A nanobody against a gammaproteobacterial DUF2218 protein

The target was a DUF2218 domain-containing protein from Gammaproteobacteria.

Target sequence: MYQAKSKVKAERAAKYVDMLSHHFSRKVTVEKSEACSQVQFPMGLCHMSAVDGALVFRCEADSNDALQAVQSIIDRHIPLLKHIKDTKLDWTLETL

Starting nanobody, numbered sequentially along the chain: EVQLVESGGGLVQAGGSLRLSCVASGITISNNVMAWYRQPPGNERDWVATIVGGLIVYADSVKGRFTVSRDNAKNTLYLQMNSLEPEDTATYYCWDLNHNIWGQGTLVTVSS

Predicted structure:
Amino acid sequence: MYQAKSKVKAERAAKYVDMLSHHFSRKVTVEKSEACSQVQFPMGLCHMSAVDGALVFRCEADSNDALQAVQSIIDRHIPLLKHIKDTKLDWTLETL
Amino acid sequence: EVQLVESGGGLVQAGGSLRLSCVASGITISNNVMAWYRQPPGNERDWVATIVGGLIVYADSVKGRFTVSRDNAKNTLYLQMNSLEPEDTATYYCWDLNHNIWGQGTLVTVSS
């Protein structure tokens, strides 16, 4: 199991979780609760949450290539988020 | 008008090869998250592969036999299918995740 996380400051973090959840739910299974969401991609999962004015992503997959694919999908959807559209996410591998 | 059009399907003997094409019009797919799916007769659509940036990830059932590539100049996504088996029989669809657009599909039949 491979995991990576990224945290970015966003005043509208909760709204952005909703926007991304809605976007992805058109094609993949999305489980949404309050300010948290789990997006189930074919190659892995992405947990999205809003915590203290920050947007937090946690990706997980069974291989490094699959993990990187999930990260890249998230990276390519940041431009949908108006006030952080130019942000390049910084990903940190989690210790297993 | 935005369209994805698959082609290259047909009848092929087990062990054979086919190359599928997905031509996009009305959008540029070069930086999009693109995928191949297939729907076996009487079953749900199954994921085959996804290309995102320089990465390609395959379903376990096709790994080593199928190869995805993208020709940006032709705005076309390809699926090279080798060592075909009867269980690969399905209608194959390409999908643009960014625009949520499916093609019409191309039928692949693999005889034993």

All structures and outcomes here were computed, and none was measured experimentally.

The first design combined Thr50Ile and Val57Ala in CDR2 with Leu97Ile in CDR3. The original residues touched target Met43, Ala66 and His77, respectively. When these substitutions were modeled, the complex was greatly destabilized relative to the starting nanobody, which remained the reference. No reliable binding mode emerged, and the loss could not be traced to any one substitution.

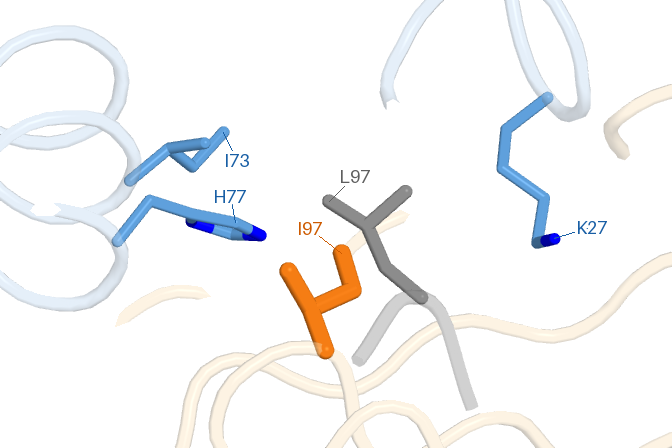
Leu97Ile beside target Lys27, Ile73 and His77, with the old side chain gray, the new one orange and target residues blue. Dashes in these pictures mark polar contacts in a single prediction; the text goes by what most predictions agree on, which may be fewer bonds.

Thr28Asp and Asn32Asp changed two CDR1 residues that had no consistent contact with the target. For this design, predicted binding was about the same, and the reference was kept. Neither aspartate engaged the target steadily, which probably left the added charges with little to do.

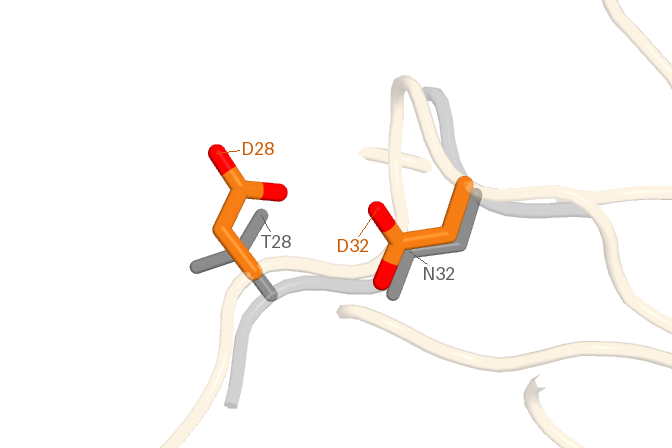
Thr28Asp and Asn32Asp, with no target residue near enough to draw.

Asn31Trp, Val52Leu and Trp95Glu altered all three CDRs. Asn31 had a backbone hydrogen bond with target Arg76, Val52 sat against target Ala69, Ser72 and Ile73, and Trp95 lay along target Lys27. The combination appeared to impair modeled binding severely, and the nanobody could not be placed with confidence. Crowding at 31 or 52 and loss of the aromatic surface at 95 were all possible causes.

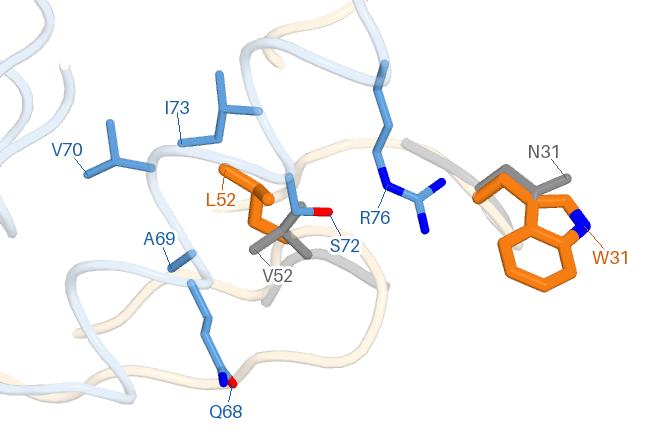
Val52Leu and Asn31Trp, overlaid on the reference pose, near target Ala69, Ser72, Ile73 and Arg76.

Val33Leu, Val52Gln and Leu55Tyr replaced residues resting on a helical stretch of the target: Val33 on Ile73, Val52 on Ala69, Ser72 and Ile73, and Leu55 on Gln68. Judged against the reference, this design's predicted hold was far looser. Its position on the target was uncertain. All three side chains had grown, perhaps beyond the room available.

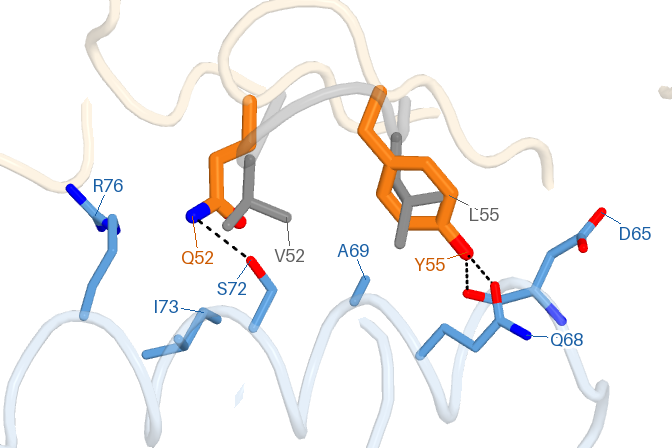
Val52Gln and Leu55Tyr near target Gln68, Ala69, Ser72 and Ile73.

Asn32Asp was next combined with Asn98Asp and His99Gly in CDR3. Asn98 only grazed target His23 and His77, and the other two residues had no steady partner. Together the substitutions boosted predicted binding, and this design became the reference. Asp98 made a backbone hydrogen bond with target Lys27, Asp32 brushed target Arg76, and Gly99 stayed out of contact. Negative charge may have suited this basic patch, or glycine may have let the loop settle, but the contributions were not separated.

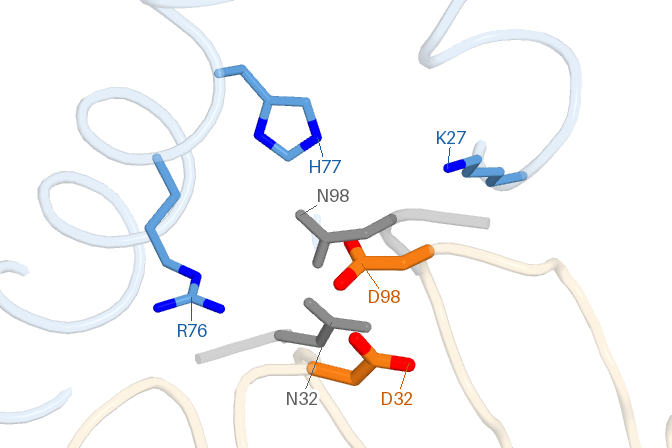
Asn98Asp and Asn32Asp with target Lys27, Arg76 and His77.

Val52Asn was made alone, at the CDR2 residue facing target Ala69, Ser72 and Ile73. When it was modeled, the complex was strongly destabilized and had no dependable arrangement. Asparagine is close to valine in size, so the likely cost was pressing a polar amide against a largely nonpolar surface.

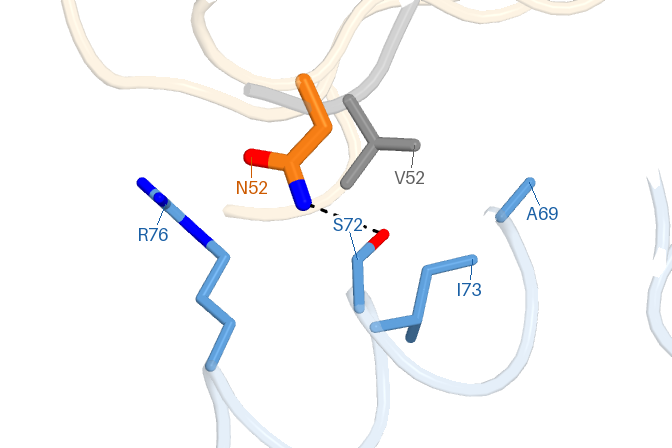
Val52Asn facing target Ala69, Ser72, Ile73 and Arg76.

Val52Tyr changed the same contact, together with Gly53Glu at a neighbor that lightly touched target Arg76. For this design, the interface was predicted to bind much worse, and no clear binding mode was found. The ring may have been too large, or the loop may have needed glycine's flexibility.

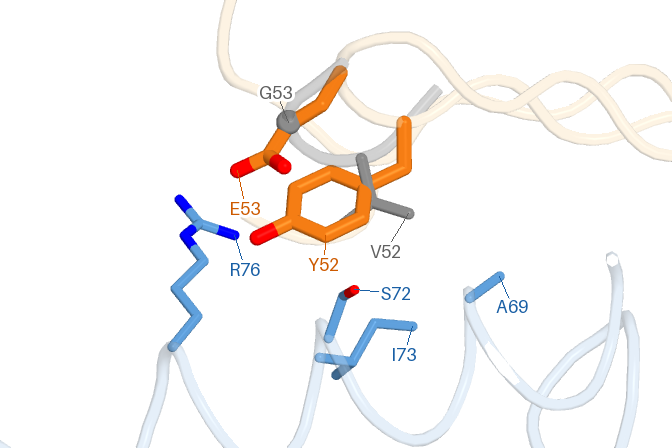
Val52Tyr and Gly53Glu near target Ala69, Ser72, Ile73 and Arg76.

Asn31Asp and Asp32Leu changed the CDR1 pair beside target Arg76, which Asn31 held through a backbone hydrogen bond and Asp32 only skimmed. They appeared to have essentially no effect on predicted binding and were not kept. Asp31 preserved the bond, Leu32 made no lasting contact, and Asp98 gained a hydrogen bond to target His77. Moving the charge along by one residue may have changed little overall.

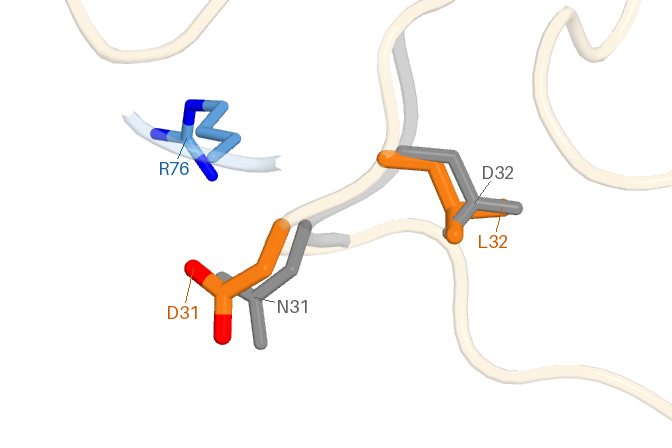
Asn31Asp and Asp32Leu beside target Arg76.

Asn31Asp was then paired with Thr50Val, whose threonine touched Met43 in a target loop. Judged against the reference, the modeled hold was firmer, and both substitutions were carried forward. Asp31 kept the bond to target Arg76, while Val50 contacted both Pro42 and Met43 of the target. Framework Trp47 gained a hydrogen bond to the backbone of target Pro42, though Val52 lost touch with target Ala69. Swapping a hydroxyl for a methyl plausibly suited the nonpolar loop, but Asp31 may also have contributed.

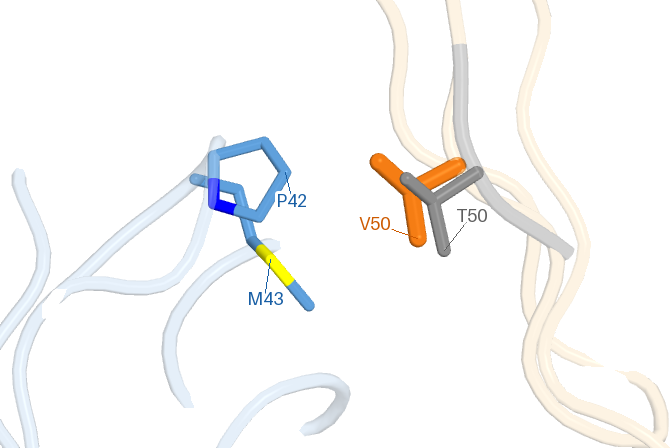
Thr50Val against target Pro42 and Met43.

Asp31Glu lengthened the residue bonded to target Arg76, and Leu55Ser shortened the one resting on target Gln68. In this nanobody, the pair reduced predicted binding. Glu31 retained the backbone hydrogen bond, but Ser55 no longer reached the target consistently, making the lost leucine contact the likelier cause.

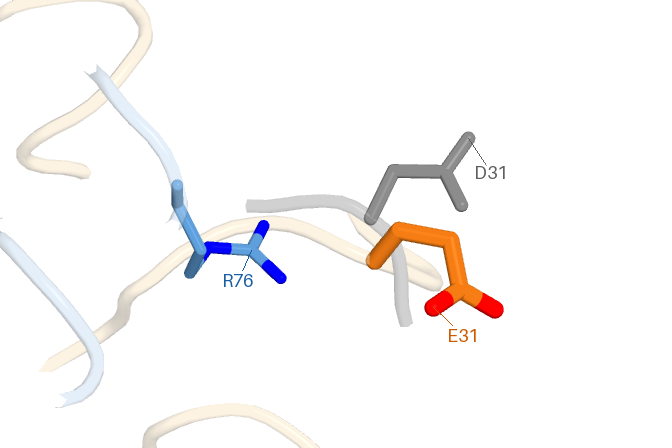
Asp31Glu beside target Arg76.

Asp31Glu was also combined with Val52His and Leu97Ile. In the reference, Asp31 bonded to target Arg76, Val52 touched target Ser72 and Ile73, and Leu97 lay against target Lys27 and Phe41. When this design was modeled, the complex was severely destabilized, with no trustworthy placement. A polar ring at 52 was one suspect, and branching nearer the backbone at 97 was another.

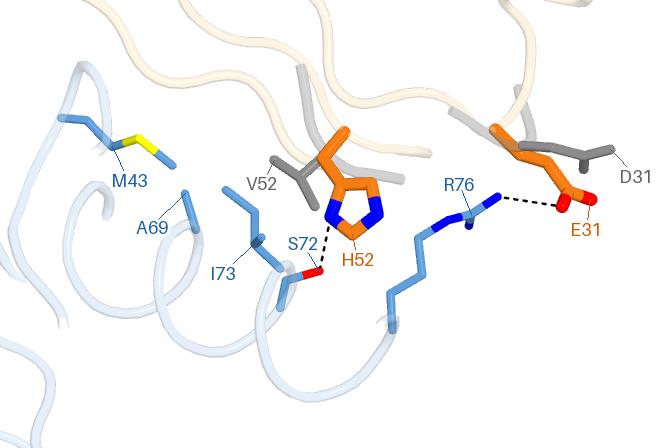
Val52His and Asp31Glu near target Ser72, Ile73 and Arg76.

Val52Ile and Leu97Pro changed two of those contacts again, the first with target Ser72 and Ile73, the second with target Lys27 and Phe41. For this design, computed binding was far worse, and the pose was unresolved. Proline could have distorted CDR3, so the result did not show whether position 52 could accept one more carbon.

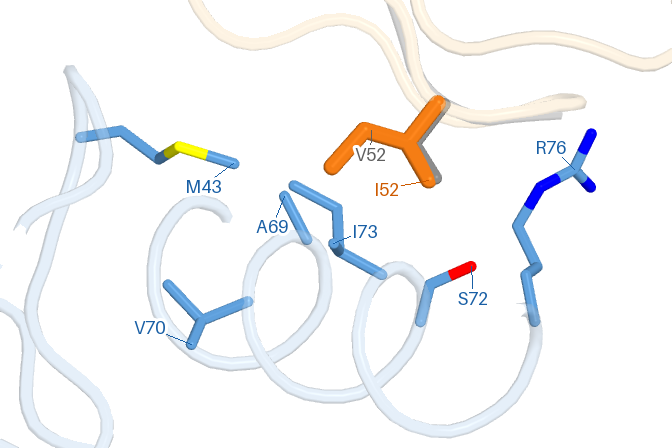
Val52Ile, overlaid on the reference pose, near target Ala69, Ser72 and Ile73.

Leu97Phe alone replaced the leucine lying against target Lys27 and Phe41. It appeared to improve binding in the model, and the design became the reference. Phe97 kept both contacts, added target Phe24 and Ile73, and made a backbone hydrogen bond with target Lys27. Leu55 also reached target Ala69. The ring probably filled a hydrophobic hollow that leucine had only partly occupied.

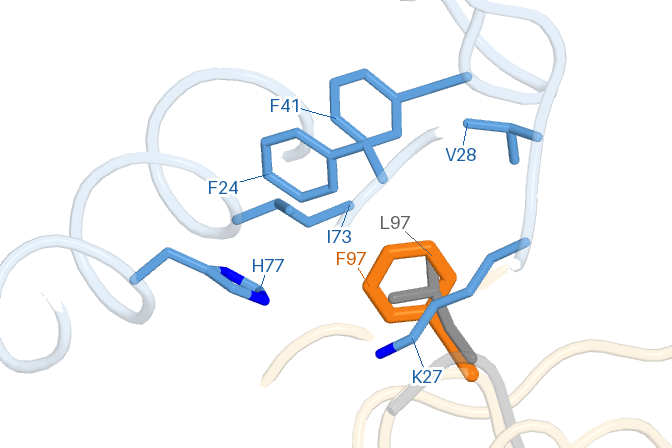
Leu97Phe among target Phe24, Lys27, Val28, Phe41, Ile73 and His77.

Asp31Thr and Phe97Asp came next. Asp31 by now had a salt bridge as well as its backbone bond with target Arg76, and Phe97 sat among target Phe24, Lys27, Phe41 and Ile73. Judged against the reference, the predicted hold was much looser, and no convincing complex formed. Burying a carboxylate in the hollow was probably costly, and removing the charge at 31 may have added to the loss.

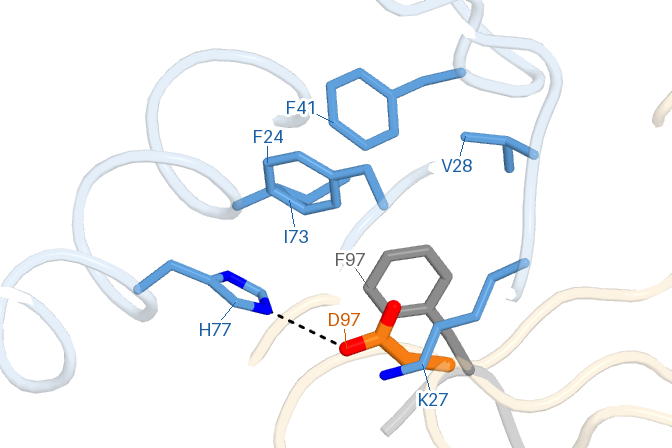
Phe97Asp among target Phe24, Lys27, Phe41 and Ile73.

Phe97Trp alone enlarged the ring in that hollow. In this nanobody, it reduced predicted binding. Trp97 kept the phenylalanine's contacts and added target Val28 and His77, while Asp98 gained a salt bridge with target Arg76. However, Val33, Tyr37 and Val52 lost their contacts with target Ile73, Pro42 and Ser72, respectively. The bigger ring seemed to shift the nanobody, gaining locally at the expense of the wider fit.

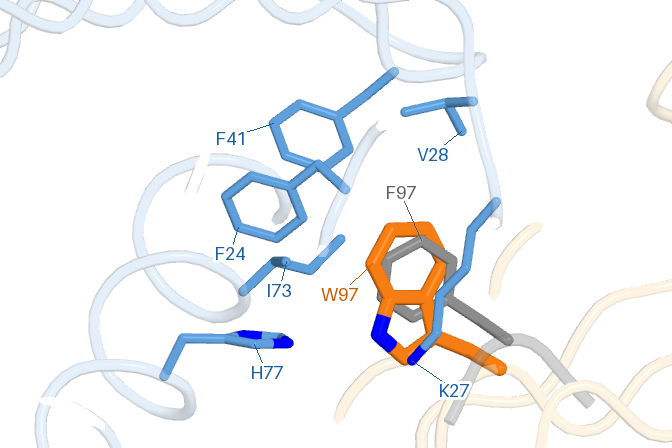
Phe97Trp among target Phe24, Lys27, Val28, Phe41, Ile73 and His77.

Asp31Lys, Met34Leu and Val57Asn were made together. Asp31 paired with target Arg76, Met34 had no regular target contact, and Val57 touched target Asp65 and Ala66. When they were modeled, the complex was destabilized. Lys31 kept the backbone bond but lost the salt bridge, and Leu34 remained uninvolved. Asn57 touched target Met43 and Ala66 and hydrogen-bonded to the latter's backbone. Asp98 paired with target Arg76 and Val52 regained target Ala69, but the same Val33, Tyr37 and Val52 contacts disappeared as with Phe97Trp. Placing lysine beside arginine was a plausible, though unproven, cause.

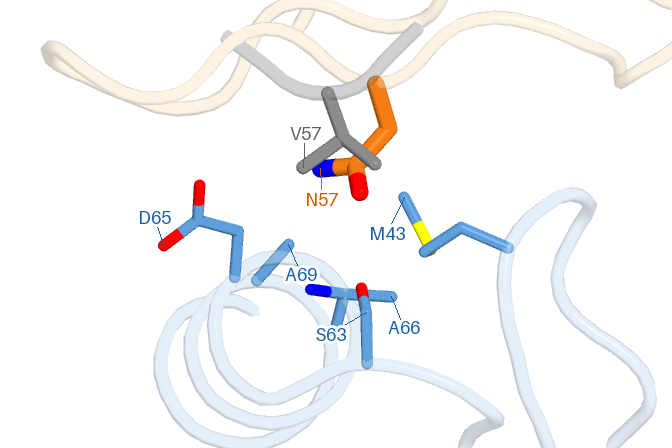
Val57Asn near target Met43, Asp65, Ala66 and Ala69.

The best design was the one produced by Leu97Phe, carrying Asn31Asp, Asn32Asp, Thr50Val, Leu97Phe, Asn98Asp and His99Gly. It was predicted to bind far better than the starting nanobody, with a confidently modeled interface.

Final sequence: EVQLVESGGGLVQAGGSLRLSCVASGITISDDVMAWYRQPPGNERDWVAVIVGGLIVYADSVKGRFTVSRDNAKNTLYLQMNSLEPEDTATYYCWDFDGNIWGQGTLVTVSS

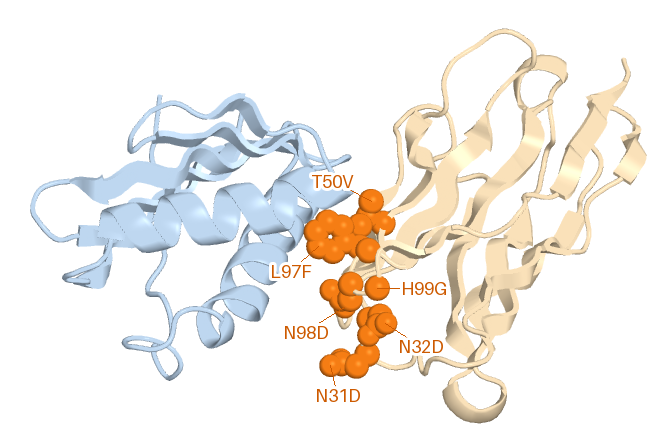
The whole final complex, with the target pale blue, the nanobody pale orange and side chains that differ from the start as orange spheres.

Overall, the predictions favored a nonpolar center with acidic residues nearby. At nanobody position 97, phenylalanine suited the hollow formed by target Phe24, Lys27, Phe41 and Ile73 better than leucine or tryptophan. Val50, Trp47 and Tyr37 covered the target's Pro42–Met43 loop, while Val33, Val52, Leu55 and Val57 lined its helical stretch from Asp65 to Arg76. Asp31 faced target Arg76, and Trp95, Asp98 and Asn100 surrounded target Lys27, although the gains involving Asp31, Val50 and Asp98 all came from combined substitutions.

The predictions argued most consistently against replacing Val52: every design that did so fared far worse, though only asparagine was tested alone. With less certainty, they also disfavored isoleucine, proline or aspartate at 97, serine at 55 and a positive charge at 31.